# Substitutions in a minibinder against RNA polymerase subunit sigma-70

The target was RNA polymerase subunit sigma-70 from Sphingobacterium.

Target sequence: MRPHAKDISEEEFKAFQRGSQRVFRKVFDTYQQTLLRYAYSVCGKEDIASDAVQESFVQLYQSRSKVDGPSGIYPLLFVVTKRYLLRVFRRSIVEAKFKNELSIDWDERSTATIDELEGNDLRSLLLELVEQLPAKQKEIFQLNKFAGYSYEEISEQMGTSKNTVKNQLISASRKIRLSLHKLYAFIFLIYFFR

Starting minibinder: DDYEILSPEQFKERVAEISGDPEFAELSYQEVAKAAEERGLTEEETNSLYYAVIFLVQQAEKRGLKLTIQQIKIFVEGYAPLLLFLR

Predicted structure:
């Protein structure tokens, strides 16, 4: 799925780092729709998906001098998009907790407090489950699910068939799903019944 | 290993047995079914949601915590996107 990183020459990439609007527009046109499809598939809400993708491009622009070559562009966009979506998910849990209790005048919307309570929750949960995967499945899962690489890109990078990549992703996702419900239930109880 | 695919009746029976509340079990099933339909979940993904709710109810019961249907709804709506992420 990773669109044409080769379309950005080293000269263009340097111009991108210096803030070239032309190259930034090329990067936007290259990746926007892919990120929107991903974000919508996760959250099911068009406005949230759009906001997540917009934030990723804002962060890319602000961090452009620190990006490690043209191949670093999409992973940064993908990570920021995913992080935004996870933050929205955490907030919906917190707001539901407020609705289930009598209204109390407290700083329920403090980002620092919410981040501290959730700091090693959902992300740590997924990372812990991913760490339990066999080494090949783990690498394939991380490239596809965290870095946003397509089956074809992973196949080329790792020297394996696309069918093998697909089957390894299915197997990895199934293993994670079998454990996920228990860990999610514990996090839910912690947030609602501390 | 893979969890056995539960029918709606098997799911409701297990929740009713754990909670002691058949009405809660029926309403919990309705929330799972609604989320599964709204998100287009597969049979296997819906089954994951069944087991997630069963486990939540078990853990709440062990701790003497009383779950409401609104909490089941929030739980289900938060979990279903993770199943889609893993697809």
């Amino acid at each position: 799925m990773r669109p044409h990183a080769k379309d950005i020459s080293e000269e263009e990439f340097k111009a991108f780092q210096r803030g070239s609007q032309r190259v930034f527009r090329k990067v936007f046109d290259t990746y926007q729709q892919t990120l929107l499809r991903y974000a919508y598939s996760v959250c099911g809400k068009e406005d949230i998906a759009s906001d997540a993708v917009q934030e990723s491009f804002v962060q890319l622009y602000q961090s452009r001098s620190k990006v490690d070559g043209p191949s670093g562009i999409y992973p940064l966009l993908f990570v920021v998009t995913k992080r935004y979506l996870l933050r929205v998910f955490r907030r919906s849990i917190v707001e539901a907790k407020f609705k289930n209790e009598l209204s109390i005048d407290w700083d329920e919307r403090s980002t620092a407090t919410i981040d501290e309570l959730e700091g090693n929750d959902l992300r740590s949960l997924l990372l812990e489950l991913v760490e339990q995967l066999p080494a090949k499945q783990k690498e394939i899962f991380q490239l596809n699910k965290f870095a946003g690489y397509s089956y074809e890109e992973i196949s080329e990078q790792m020297g394996t068939s696309k069918n093998t990549v697909k089957n390894q992703l299915i197997s990895a996702s199934r293993k994670i799903r079998l454990s996920l419900h228990k860990l999610y239930a514990f996090i839910f109880l912690i947030y609602f019944f501390r | 290993d893979d969890y056995e695919i539960l029918s709606p009746e098997q799911f409701k029976e297990r929740v009713a047995e754990i909670s002691g509340d058949p009405e809660f079990a029926e309403l919990s099933y309705q929330e799972v079914a609604k989320a599964a339909e709204e998100r287009g979940l597969t049979e296997e993904e819906t089954n994951s949601l069944y087991y997630a709710v069963i486990f939540l109810v078990q853990q709440a019961e062990k701790r003497g915590l009383k779950l409401t249907i609104q909490q089941i709804k929030i739980f289900v709506e938060g979990y279903a996107p993770l199943l889609l992420f893993l697809r």

All structures and binding effects described here were computed, not measured.

## L86Q

Substituting L86Q in binder helix 4 reduced predicted binding. The leucine had rested against target I176 and R177, whereas the glutamine variant could not be placed reliably. A polar amide may have been a poor replacement for that nonpolar contact. The starting design remained the current lead.

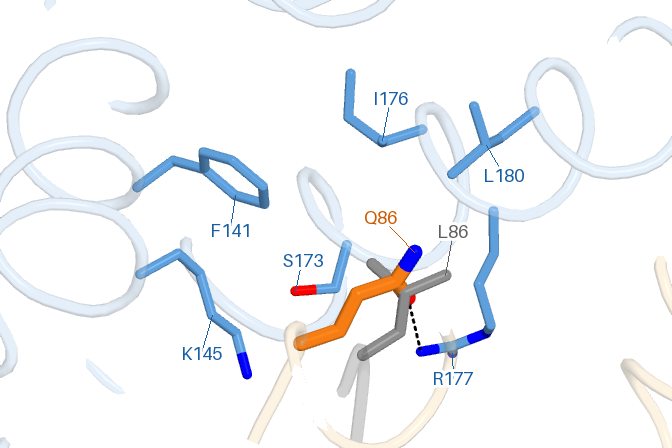
L86Q is shown with the old side chain in gray, the new one in orange, and target residues including I176 and R177 in blue. The close-ups each come from a single predicted structure, whose polar contacts are dashed; a bond that most other predictions lack is treated as absent in the text.

## L82I

With L82I in helix 4, predicted binding was essentially unchanged. Isoleucine kept leucine's contacts with target L180 and Y184 and also reached F89. Either aliphatic shape seemed acceptable, and the binder retained L82.

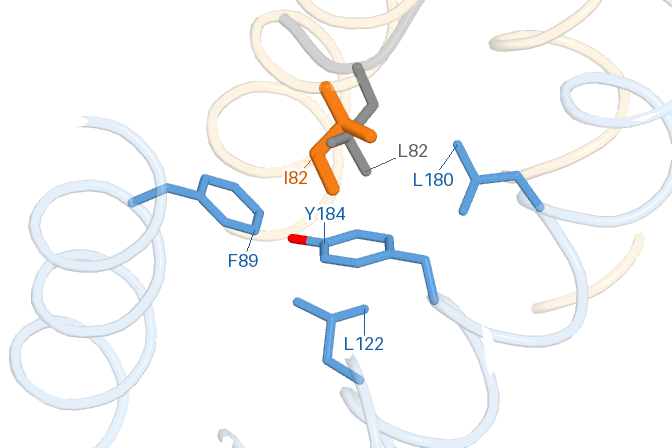
L82I is shown among target F89, L122, L180 and Y184.

## I74T and P81F

Together, I74T and P81F in helix 4 improved predicted binding. Threonine met the same target residues as isoleucine: A96, F188 and F192. Proline had only grazed target V42, but phenylalanine lay against V42, L85, L86 and F89. Nearby, binder L86 gained contact with target F146.

Covering a hydrophobic patch with an aromatic ring was a plausible source of the gain, although neither substitution was tested alone. Both entered the current lead.

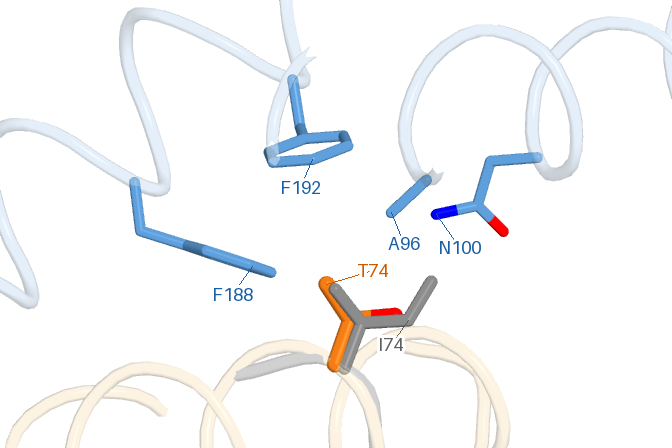
I74T is shown beside target A96, N100, F188 and F192.

## D1S

D1S, at the binder's N terminus, left predicted binding about the same. Aspartate had only brushed target L178, and serine found no lasting partner, suggesting that little depended on this side chain. D1 stayed.

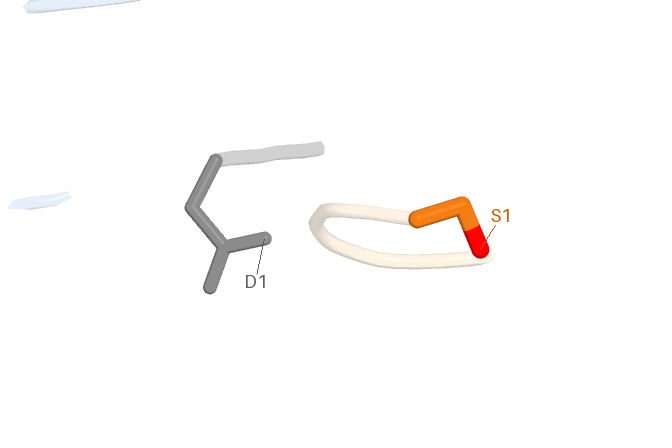
D1S is shown with the old binder overlaid on the new pose and no target residue close enough to draw.

## Q71W and L84I

Predicted binding was reduced by Q71W and L84I in helix 4. Tryptophan kept glutamine's contacts with target F188 and F193 and added K97, N100 and F192. Isoleucine added target S41 to the existing V42 contact. These broader contacts did not explain the decline, and the pair was dropped.

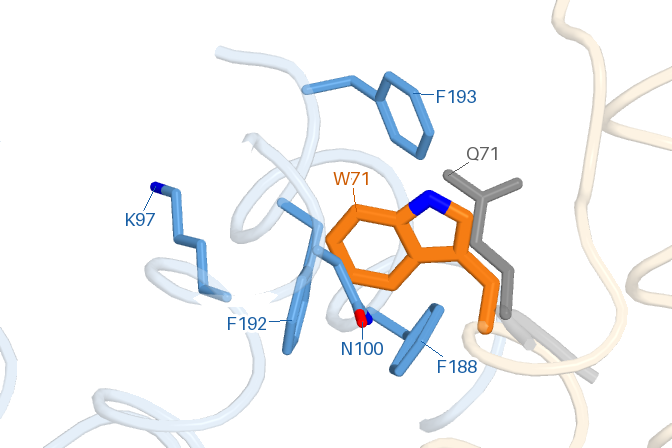
Q71W is shown with target K97, N100, F188, F192 and F193.

## E44W and F85W

Combining E44W in helix 3 with F85W in helix 4 made no appreciable difference to predicted binding. Binder position 44 lost its salt bridge to target R177. W85 retained the ring's contacts with target V42, K82, L86 and L126, adding F146 and a hydrogen bond to the K82 backbone. Loss and gain may have cancelled; neither substitution was kept.

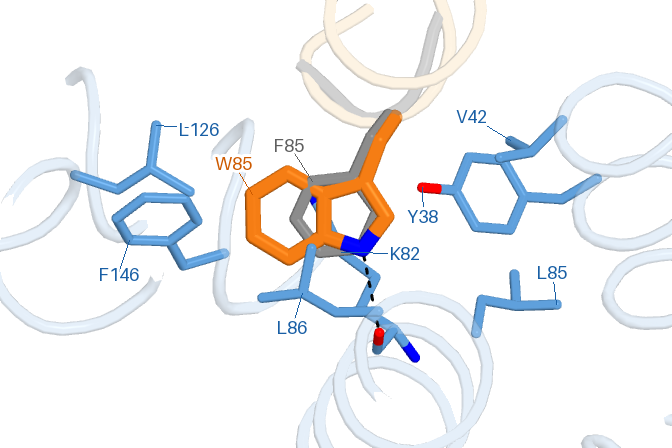
F85W is shown with target residues including V42, K82, L126 and F146.

## L65F

The binder loop substitution L65F left predicted binding effectively unchanged. Both side chains touched target F193, so the larger ring found no additional partner. The current lead kept leucine.

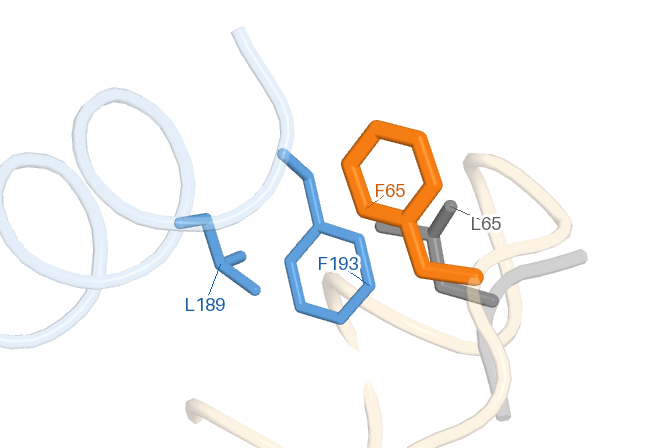
L65F is shown near target L189 and F193.

## Q71L and T74I

The variant carrying Q71L and T74I in helix 4 showed improved predicted binding and became the current lead. Leucine added target F192 to glutamine's contacts with F188 and F193. Position 74 regained its original isoleucine, still against target A96, F188 and F192. Nonpolar side chains probably suited this phenylalanine cluster better than polar ones, though their contributions could not be separated.

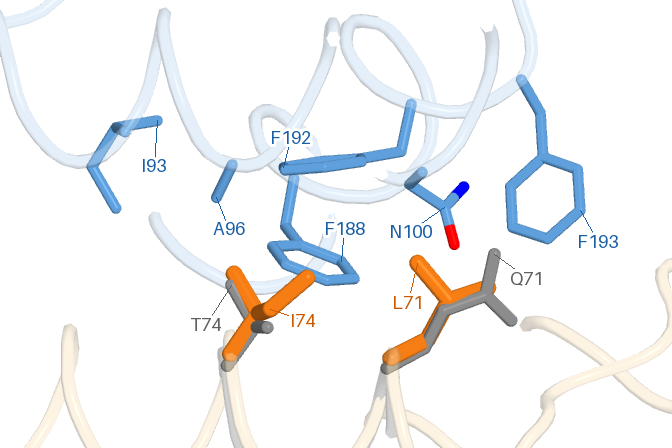
Q71L and T74I are shown with target residues including A96, F188, F192 and F193.

## Y3R

Y3R, in the binder's N-terminal loop, improved predicted binding and was carried forward. Like tyrosine, arginine touched target L178 and hydrogen-bonded to H181, but it no longer packed against that histidine. The contacts offered no clear reason for the gain.

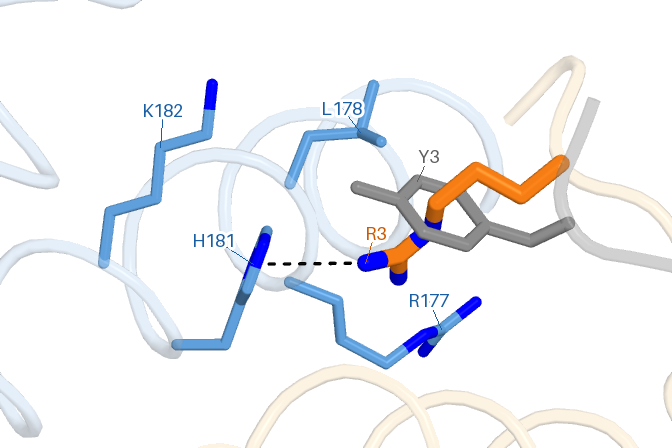
Y3R is shown beside target R177, L178, H181 and K182.

## D2E

Predicted binding stayed about level after D2E in the same loop. Neither acidic side chain engaged the target persistently, although binder L71 picked up target N100 elsewhere. The substitution was not adopted.

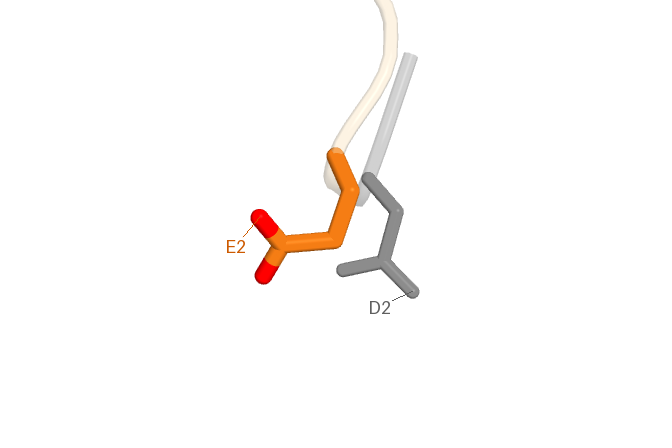
D2E is shown with no target residue near enough to draw.

## A52T and L56F

A52T and L56F in helix 3 greatly reduced predicted binding. Position 52 still met target H181, and position 56 still met target A185, F188 and L189. Among other shifts, binder F55 lost target H181 and binder L82 lost target F89. The added bulk may have disturbed an already close fit. Both substitutions were discarded.

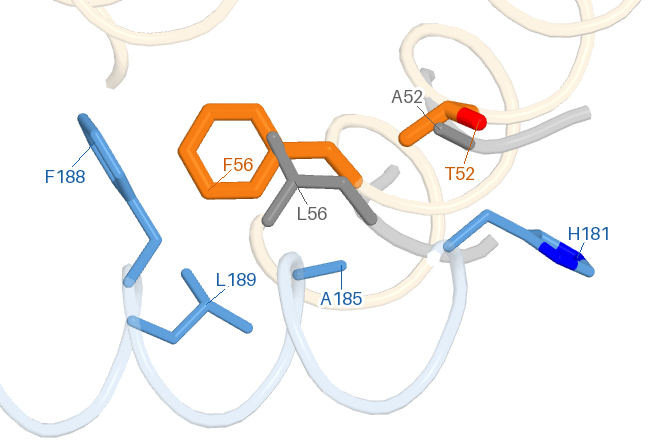
A52T and L56F are shown against target H181, A185, F188 and L189.

## S28A and A80V

Pairing S28A in helix 2 with A80V in helix 4 improved predicted binding. Neither position had a stable target contact before or after. Elsewhere, binder D1 gained target L178 and binder L71 gained target N100, while binder R39 lost target C43. The benefit may have been indirect, perhaps through the binder's own fold. This variant became the current lead.

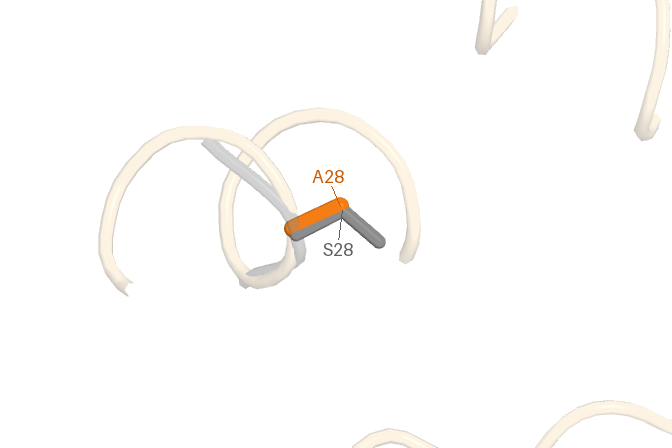
S28A is shown with no target residue within drawing distance.

## F81R

Predicted binding was sharply reduced by F81R in helix 4. Of the ring's target partners, V42, L85, L86 and F89, arginine retained only F89, and its positive charge came near target K45. Lost hydrophobic packing and charge repulsion probably both contributed. F81 stayed.

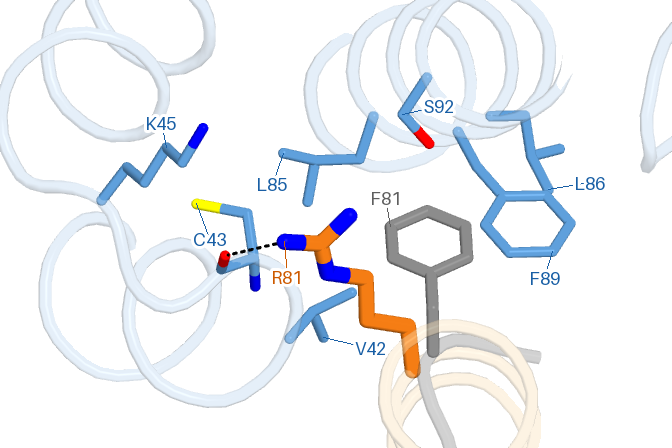
F81R is shown with target residues including V42, K45, L85, L86 and F89.

## S48D and G78A

S48D in helix 3 and G78A in helix 4 together reduced predicted binding. Aspartate formed a salt bridge with target R177, which serine had simply touched. Alanine pressed against target F89 and Y184, which glycine had scarcely reached. These apparently useful contacts left the result unexplained, and the current lead stood.

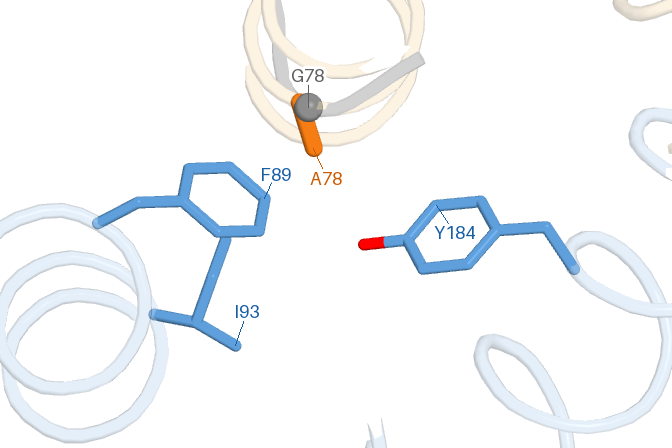
G78A is shown near target F89, I93 and Y184.

## L71N and L84P

With L71N and L84P in helix 4, predicted binding was greatly reduced, and no dependable bound arrangement emerged. Binder L71 had contacted target N100, F188, F192 and F193, while L84 had skimmed target S41 and V42. Asparagine may have suited the aromatic cluster poorly, and proline may have distorted the helix. Neither was retained.

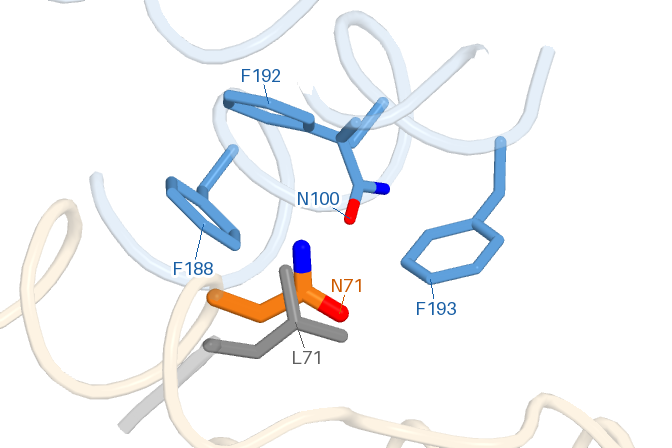
L71N is shown with target N100, F188, F192 and F193.

## E44Q and F81M

E44Q in helix 3 with F81M in helix 4 strongly reduced predicted binding and was set aside. Neutral glutamine lost the salt bridges to target R174 and R177. Methionine kept target V42, L85 and F89 but lost L86, and binder F85 lost target V42. Weaker charge pairing, looser hydrophobic packing or both could have been responsible.

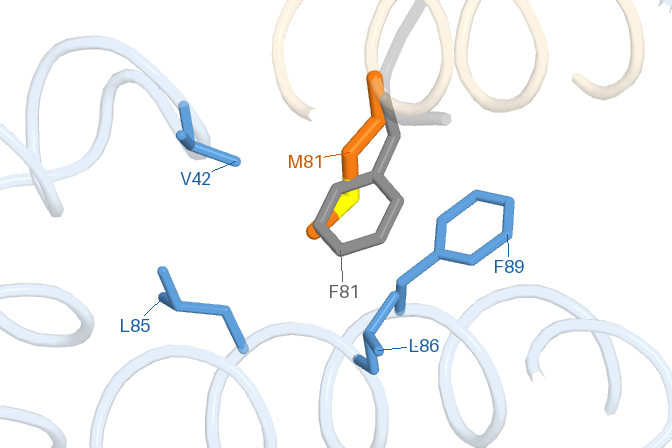
F81M is shown among target V42, L85, L86 and F89.

## The resulting design

The best design carried Y3R, S28A, Q71L, A80V and P81F. Its predicted binding was greatly improved over the start, and its interface was modelled with confidence.

Final sequence: DDREILSPEQFKERVAEISGDPEFAELAYQEVAKAAEERGLTEEETNSLYYAVIFLVQQAEKRGLKLTIQLIKIFVEGYVFLLLFLR

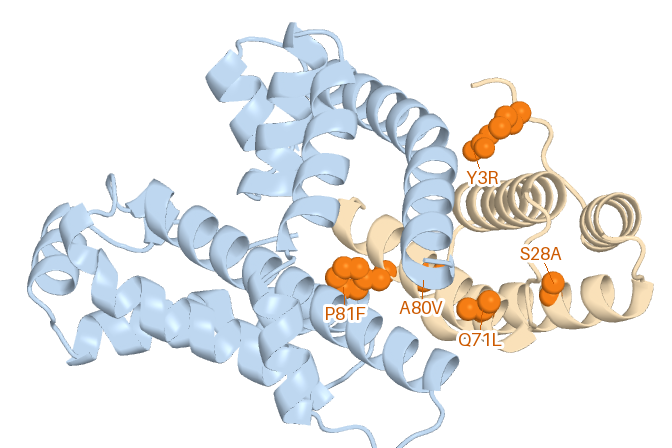
The final complex is shown with the target in pale blue, the binder in pale orange and side chains that differ from the start as orange spheres.

## What this target wants from a binder

The predictions favored a hydrophobic face on binder helix 4. Phenylalanine at position 81 covered target V42, L85, L86 and F89, while aliphatic residues at 71 and 74 met the cluster around target F188 and F192. Binder position 82 accepted leucine or isoleucine, 85 carried an aromatic ring, and 86 preferred leucine to glutamine. Binder F55, F75 and Y79 also lined the interface but were never varied.

In helix 3, the favored combination had alanine at 52, leucine at 56 and glutamate at 44 opposite target R174 and R177, although none was tested alone and glutamate's loss was tolerated alongside F85W. Arginine at binder position 3 and the A28/V80 pair also helped predicted binding, for less evident reasons.

The predictions argued against positive charge at binder position 81 and, from paired substitutions only, against extra bulk at 52 and 56, Q71W with L84I, L71N with L84P, S48D with G78A, and E44Q with F81M. Additional contacts alone were no assurance of better predicted binding.